# A minibinder against a DUF1579 protein

The target is a DUF1579 domain-containing protein from a Planctomycetaceae bacterium, possibly a single domain of it.

Target sequence: MSRLTVVAIVFAFASFSHSARAAERTASADAFKEFGALVAGRWVVDVTLISDWPGEAKKQGEKVTGYSNFTWIVDGQGLQWDDVGGTSTSRTLFTYDAGKKQIKAFSVGTGLVWQLIIWKSNDLEWGWQFTDASTTDGQKLTGEGCWVFQKDGKTLEIVASVKRDGKDLAKLRDVFTRVAQ

The site spans strands carrying Arg42, Val44, Asp46, Thr65, Tyr67 and Val84, bordered by loops that include Gly86 and Thr87. The binder is a 72-residue miniprotein that meets it with two helices and their adjoining loops.

Starting binder: MPYITEAEIDDLLDHYAQNIVPDPDDDTDDEDLIDAFINFLDNVLEQFPPDDPDEVRKRRDKRAEKVIDALR

Modelled complex:
């Protein structure tokens, strides 16, 4: 199963690289409501570190524990993600830009500032791409990947291919498990 | 406001303790792992405060001992 799933994911992305990317990166207001409904609530996270952080015993590419919450704000106009990953903290705001038909996110956190867009690729997969990202010590990041939901609504994986100053990082994979409450 | 309950803290710490696995290729000192855990817990309690601040201090100290025990 896992080897076939990995091959299928890579093949699917390669098959649609030319024209489907542009058409697939827009979103509707209903897609934003759907995205928020999928992520809302509390999660324990197995985090793959994107960088070495102050006070963190683990290094880039290694795993630490995280804790996340997603909350609707401003009467459903926004979604706030409060996140702790090891010794790093962040706060992220998602919104729907109806003028550009995009779900956008803006984040500030320990050592990292980024913006991204999110779009629905299929029933359980949402694509994402950095539109601007930097470490606070000035290194530029580019990256893309997907948010992969399991059908039971209890597991979310965020997969990332990230470059730092043009060099590929090891594949990053964060695994969210919904807190039972 | 996103509060954290005592049950949620306990579950989080159990998850953390179960996932502390010594990596023979990782030369990280146990003291550094303990310091990183205390920082993580402080960040969680700052971002997701409990209803009772005095309880925060007591639980932080008790939780740190649990992680130290898991590292030994």
């Amino acid at each position: 199963m896992s080897r076939l799933t990995v091959v299928a994911i890579v093949f699917a992305f390669a098959s649609f690289s030319h024209s489907a990317r542009a058409a697939e990166r827009t979103a509707s207001a209903d897609a934003f409501k759907e995205f928020g409904a999928l992520v809302a609530g509390r999660w324990v996270v197995d985090v793959t570190l994107i960088s070495d952080w102050p006070g963190e015993a683990k290094k880039q590419g290694e795993k630490v524990t995280g804790y996340s919450n997603f909350t609707w704000i401003v009467d459903g106009q926004g979604l706030q993600w409060d996140d702790v990953g090891g010794t790093s903290t962040s706060r992220t705001l998602f919104t729907y830009d109806a003028g550009k038909k995009q779900i956008k996110a803006f984040s500030v956190g320990t050592g990292l500032v980024w913006q991204l867009i999110i779009w629905k690729s299929n029933d359980l997969e949402w694509g994402w791409q950095f539109t601007d990202a930097s470490t606070t010590d000035g290194q530029k990041l580019t990256g893309e990947g997907c948010w992969v939901f399991q059908k039971d609504g209890k597991t979310l994986e965020i997969v990332a291919s990230v470059k730092r100053d043009g060099k590929d990082l090891a594949k990053l994979r964060d695994v969210f498990t919904r807190v039972a409450q | 406001m996103p509060y954290i309950t005592e049950a949620e803290i306990d579950d989080l710490l159990d998850h953390y303790a179960q996932n502390i696995v010594p990596d023979p290729d990782d030369d990280t000192d146990d003291e550094d792992l303990i310091d990183a855990f205390i920082n993580f817990l402080d960040n969680v309690l700052e971002q997701f405060p409990p209803d009772d601040p005095d309880e925060v201090r007591k639980r932080r100290d008790k939780r740190a001992e649990k992680v130290i025990d898991a590292l030994r």

All structures and outcomes here come from computation, with nothing measured in an assay. Each variant is compared with the reference, the best design so far. Replacements are always in the binder, and they come in groups, so an outcome belongs to the whole group.

## The helical face and its flanking loops

Is the variant with Leu12Val and Gln47Val predicted to bind more tightly than the starting design?

Result: Yes, and it becomes the reference. In helix 1, Val12 keeps leucine's contact with target Tyr67 but loses target Val44. In helix 2, Gln47 hydrogen-bonded to the target backbone at Asp83 and Ser90, whereas Val47 simply packs against target Val84 and Thr89. Binder Phe48 also gains target Arg42. Compact nonpolar packing may be worth more here than those hydrogen bonds.

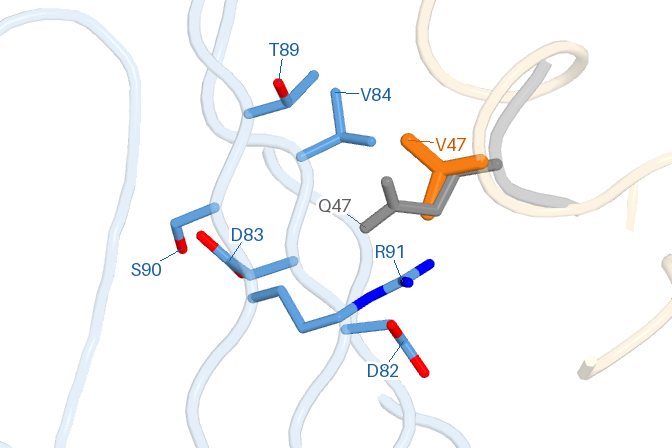
Gln47Val near target Asp82, Val84 and Thr89, with the old side chain gray, the new one orange and target residues blue. Dashes in these pictures mark polar contacts in a single prediction; some don't hold up in repeat predictions, and the text doesn't count them.

Is Tyr3Trp with Leu33Val an upgrade?

Result: No, a large predicted downgrade. Tyr3 bonds to target Arg42 through its backbone, and Leu33 rests on target Ala57. Tryptophan adds bulk and valine shortens the reach, but the variant cannot be placed reliably, so the cause stays open.

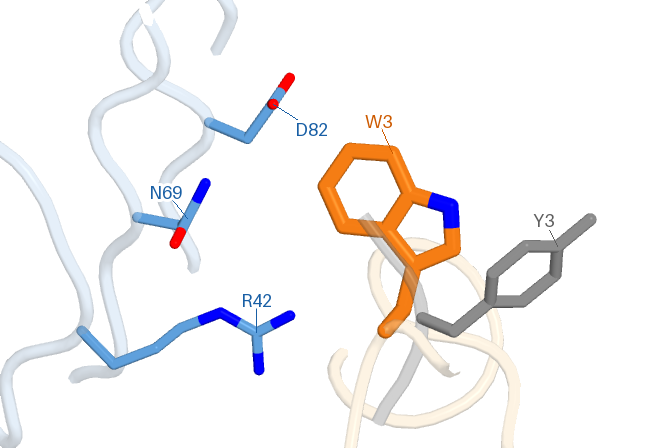
Tyr3Trp beside target Arg42, Asn69 and Asp82.

Would Ile4Thr and Asp26Pro be worth keeping?

Result: No, predicted binding declines sharply. The model finds no trustworthy arrangement. Threonine may be too polar to replace Ile4 against target Tyr67, and proline cannot make Asp26's salt bridge to target Lys58, although it also removes a like charge near target Glu62.

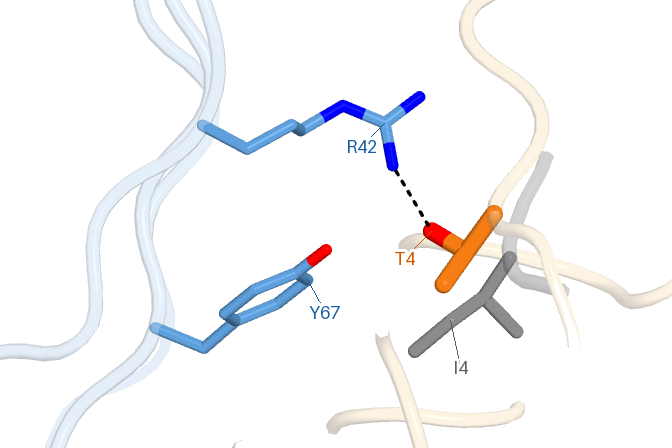
Ile4Thr beside target Arg42 and Tyr67.

Do His15Gln and Val47Asn tighten predicted binding?

Result: No, it is much weaker, and the binder's position is uncertain. In the reference, His15 packs on target Val44 and Thr65 and hydrogen-bonds to target Asp46. Glutamine may not reproduce that fit, while Asn47 puts a polar amide where valine covered target Val84.

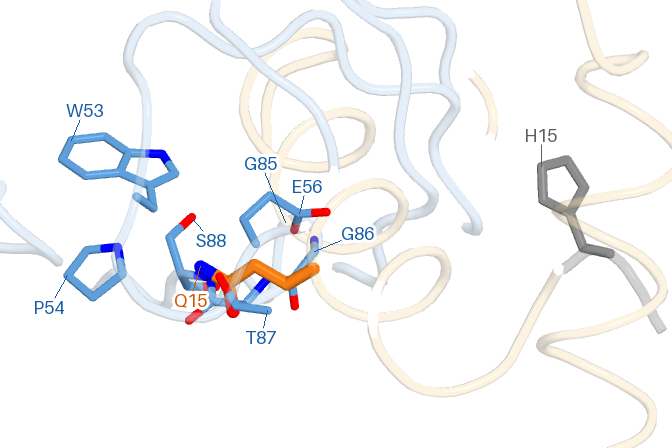
His15Gln, overlaid on the earlier design's pose, with target Trp53, Glu56 and Thr87 among the residues drawn.

Do Glu8Asp and Leu33Ile make an upgrade?

Result: No, a predicted downgrade. Asp8 keeps the salt bridge to target Arg42 and adds contacts, including a hydrogen bond to target Tyr67. Yet Ile33 only grazes target Ala57, binder Tyr3 and Phe48 lose Arg42, and binder Val44 loses Tyr67. Gains at one residue may be paid for by its neighbours.

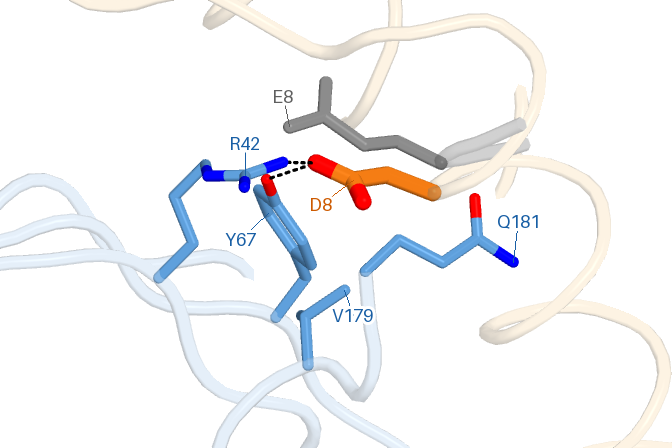
Glu8Asp among target Arg42, Tyr67 and Val179.

## Helix 1 and the surface around target Thr65

If Tyr16Trp and Asp26Asn were adopted, would binding benefit?

Result: No, it is predicted to decline, with no dependable geometry to inspect. The larger ring may fit target Thr65 less well than Tyr16 does, and neutral Asn26 cannot form the salt bridge to target Lys58.

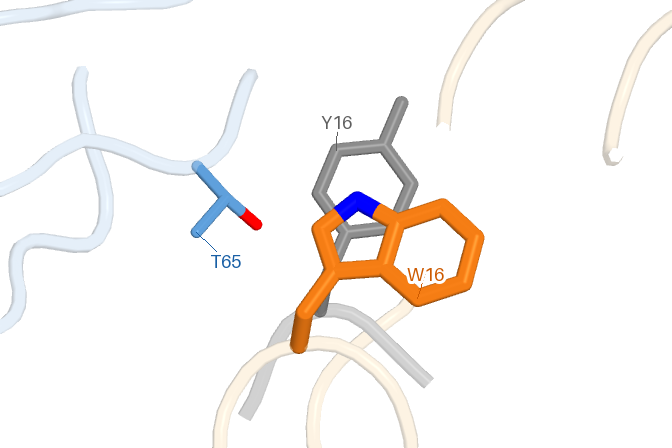
Tyr16Trp next to target Thr65.

Does the variant with Tyr16Lys and Asn39Tyr bind more tightly?

Result: No, modelled binding is far weaker. Lysine swaps the ring on target Thr65 for a flexible, charged chain, and tyrosine adds bulk where Asn39 meets target Thr87. Either could be responsible, since the complex is too uncertain to read.

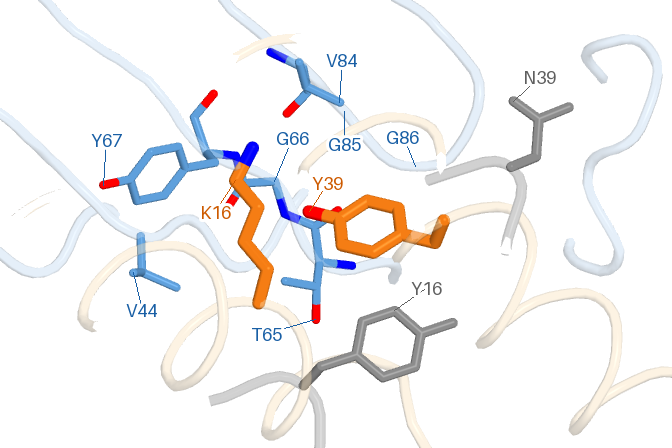
Tyr16Lys and Asn39Tyr, overlaid on the earlier design's pose, with target Thr65, Tyr67 and Val84.

Are Asp11Ile, Gln18Arg and Glu46Arg together an upgrade?

Result: Yes, a predicted upgrade, and all three enter the reference. Asp11 merely brushed target Val179 and Ala180, while Ile11 packs against Val179, a natural nonpolar pairing. Position 18 has no steady contact before or after, and Arg46 just reaches target Thr89. Binder Glu8 gains contacts with target Arg42 and Tyr67, as binder Val44 loses Tyr67. The isoleucine is a plausible cause, but the replacements also make this acidic binder less negative.

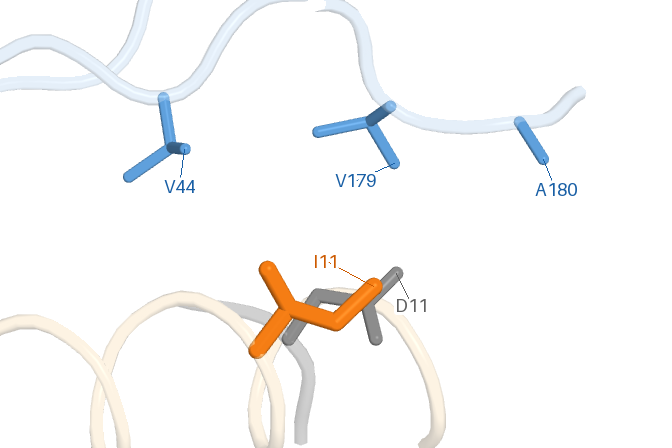
Asp11Ile beside target Val44, Val179 and Ala180.

Would Tyr16Gln and Lys58Arg be worth adopting?

Result: No, predicted binding falls steeply, and no convincing complex emerges. The binder's Lys58, in helix 3, has no steady target contact, and arginine preserves its charge. Suspicion therefore leans toward losing the ring on target Thr65.

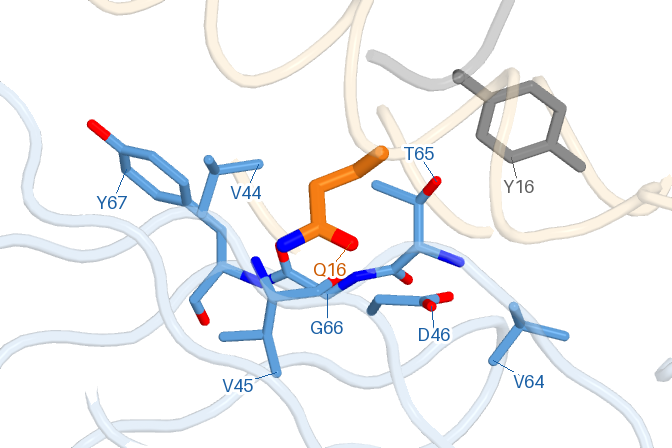
Tyr16Gln, overlaid on the earlier design's pose, with target Val44, Asp46 and Thr65.

## The central strands

Do Pro22Asp and Val44Leu give tighter binding than the reference?

Result: Yes, far tighter in the prediction, and this variant becomes the reference. The binder's Val44 lay against target Val84, while the longer Leu44 packs on target Tyr67. Position 22 makes no steady contact either way, though removing proline could relax the end of helix 1. Binder Asn19 gains a hydrogen bond to target Thr65, while His15 stops packing on Thr65 and Glu8 stops packing on Arg42 and Tyr67. The helices appear to settle differently, perhaps around the leucine.

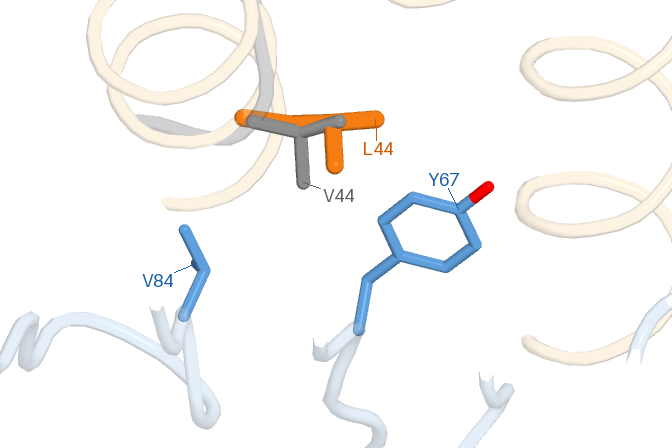
The binder's Val44Leu with target Tyr67 and Val84.

Is Pro2Ile with His15Asn an upgrade?

Result: No, more of a predicted sidegrade, so the reference stays. Ile2 touches target Asn69 as proline did. Asn15 preserves histidine's contacts with target Val44 and Asp46, and also packs on and hydrogen-bonds to target Thr65. Binder Asp25, however, comes near the like charge of target Glu62, which may offset any gain.

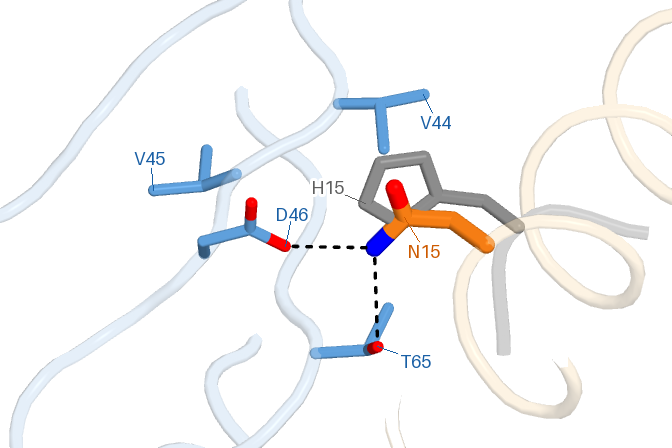
His15Asn among target Val44, Asp46 and Thr65.

Are Glu6Ser and Tyr16Gln worth keeping?

Result: No, computed binding drops greatly. Position 6 has no steady target contact in either form. Gln16 still packs on target Thr65 and adds a backbone hydrogen bond there, but binder His15 loses its bond to target Asp46 and Phe48 loses target Ser68. Despite new packing by Glu8 and His15, the tyrosine may be needed to seat the helix well.

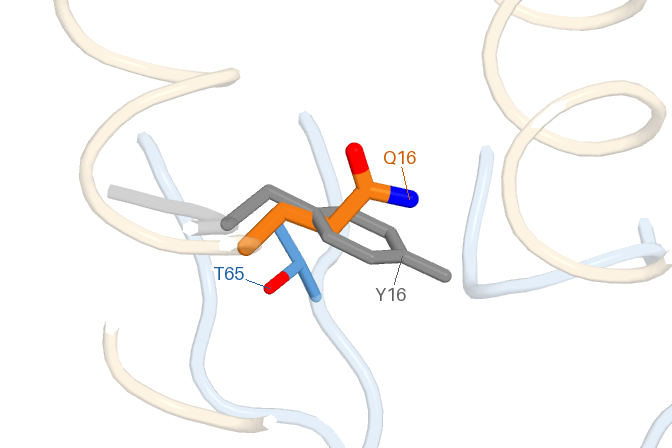
Tyr16Gln next to target Thr65.

Does the variant with Ile4Glu and Val12Tyr bind more tightly?

Result: No, it is predicted to bind much more weakly, and its placement is unresolved. Both original side chains pack on target Tyr67. Glutamate brings charge to that nonpolar contact, and tyrosine may overfill the space valine occupies.

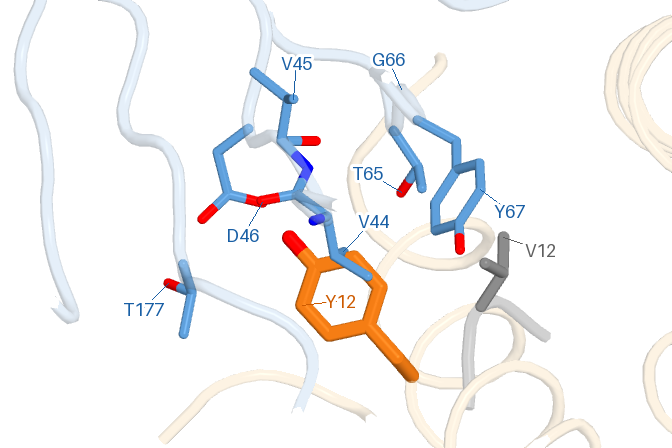
Val12Tyr, overlaid on the earlier design's pose, with target Val44, Thr65 and Tyr67.

Do Val12Thr, Asp32Gln and Asn39Gln amount to an upgrade?

Result: No, a predicted downgrade. Threonine has valine's shape but carries a hydroxyl, and it only skims target Tyr67 and its neighbours. Position 32 still grazes target Ala57, and Gln39 adds a hydrogen bond to target Thr87's backbone. Helix 1 gains other contacts, but again binder His15 loses its bond to target Asp46 and Phe48 loses target Ser68. Looser packing at position 12 may contribute.

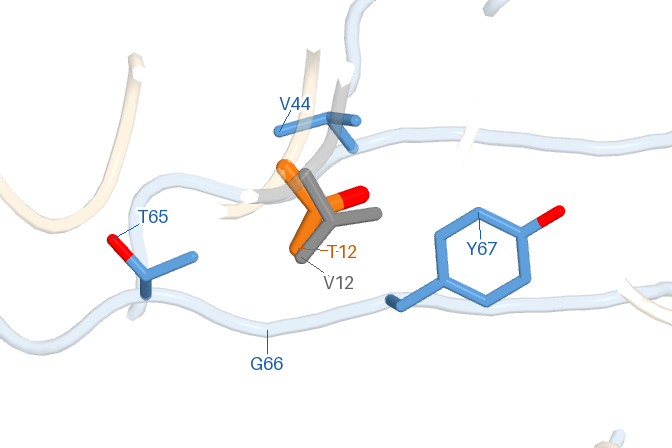
Val12Thr beside target Val44, Thr65, Gly66 and Tyr67.

## The rim of the site

Would Ile11Val and Leu33Phe be worth adopting?

Result: No, predicted binding declines steeply. The shorter Val11 hardly reaches target Val179, while Phe33, like leucine in this reference, only brushes target Ala57. Binder His15 regains packing on target Thr65. These small shifts do not explain so large a drop.

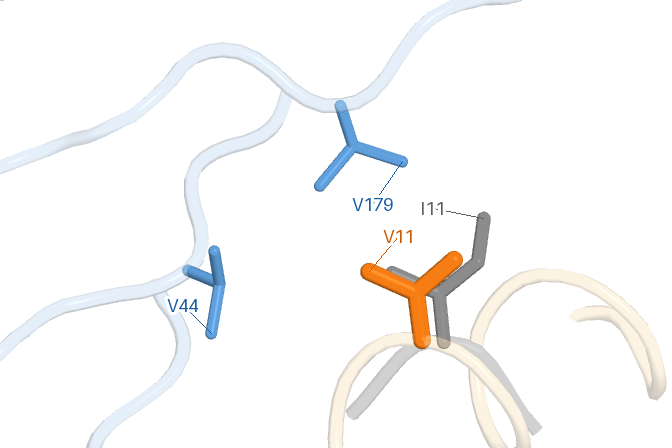
Ile11Val beside target Val44 and Val179.

Do Pro2Ile, Tyr16Gln and Asn19Thr tighten binding?

Result: No, it is far weaker in the model, which cannot settle on a binding position. Ile2, at target Asn69, appeared earlier in a neutral variant. That points toward losing Tyr16's ring or Asn19's amide, which hydrogen-bonds to target Asp46 and Thr65.

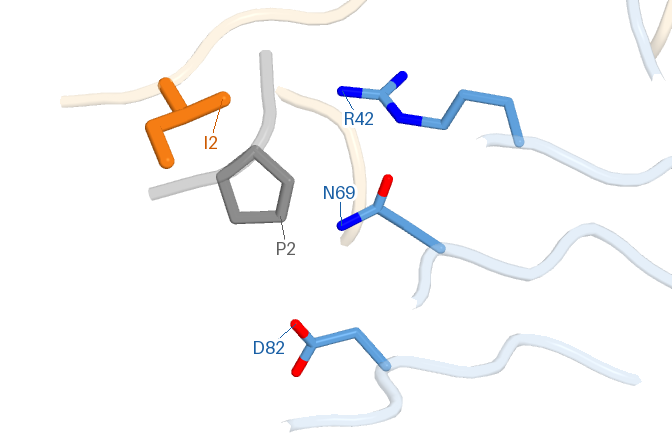
Pro2Ile, overlaid on the earlier design's pose, with target Arg42, Asn69 and Asp82.

Is the combination of Tyr3Leu, Glu8Arg and Asn43Glu an upgrade?

Result: No, a large predicted downgrade, without a reliable structure. Arg8 puts a positive charge where glutamate paired with target Arg42, so repulsion is a reasonable guess. But Tyr3, whose backbone bonds to Arg42, changes too, as does Asn43, which bonds to target Thr87's backbone.

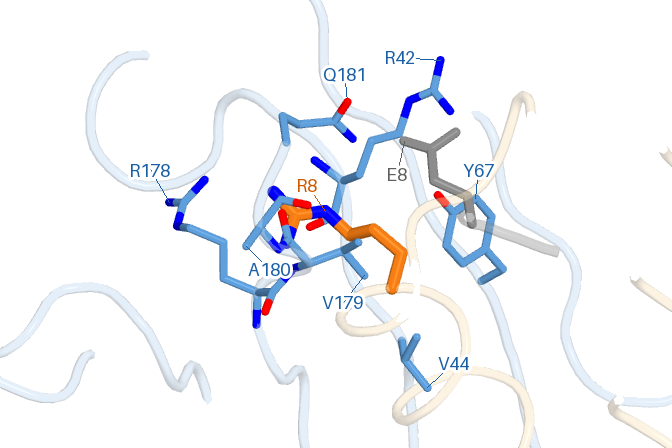
Glu8Arg, overlaid on the earlier design's pose, with target Arg42, Tyr67 and Val179.

## What this target asks of a binder

The best design overall carries Asp11Ile, Leu12Val, Gln18Arg, Pro22Asp, Val44Leu, Glu46Arg and Gln47Val. It is predicted to bind far better than the starting design, with a confidently modelled interface.

Final binder: MPYITEAEIDIVLDHYARNIVDDPDDDTDDEDLIDAFINFLDNLLRVFPPDDPDEVRKRRDKRAEKVIDALR

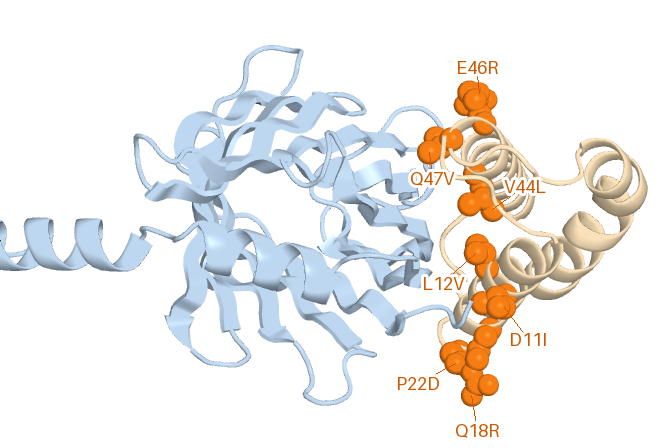
The final complex, with the target pale blue, the binder pale orange and side chains that differ from the start as orange spheres.

The predictions favor a nonpolar centre. Binder Ile4, Val12, Leu44 and Phe48 surround target Tyr67, while Phe40, Val47 and Phe48 cover target Val84, and Ile11 reaches target Val179.

Around that centre, they favor matched polar partners. Binder Glu8 and the Tyr3 backbone meet target Arg42, His15 and Asn19 bond to target Asp46, and Asn43 bonds to target Thr87's backbone. Asparagine appears tolerable at position 15. Tyr16 on target Thr65 seems worth preserving, since every variant replacing it fares worse, though none changes it alone.

With the same caution about grouped replacements, the predictions argue against polar side chains at binder positions 4, 12 and 47, a large ring at 12, a shorter side chain at 11 and a positive charge at 8. Variants replacing Leu33 also fare worse, despite its slight contact. Added hydrogen bonds are no guarantee of better predicted binding here, and well-fitted nonpolar side chains look like the safer choice for the centre of the site.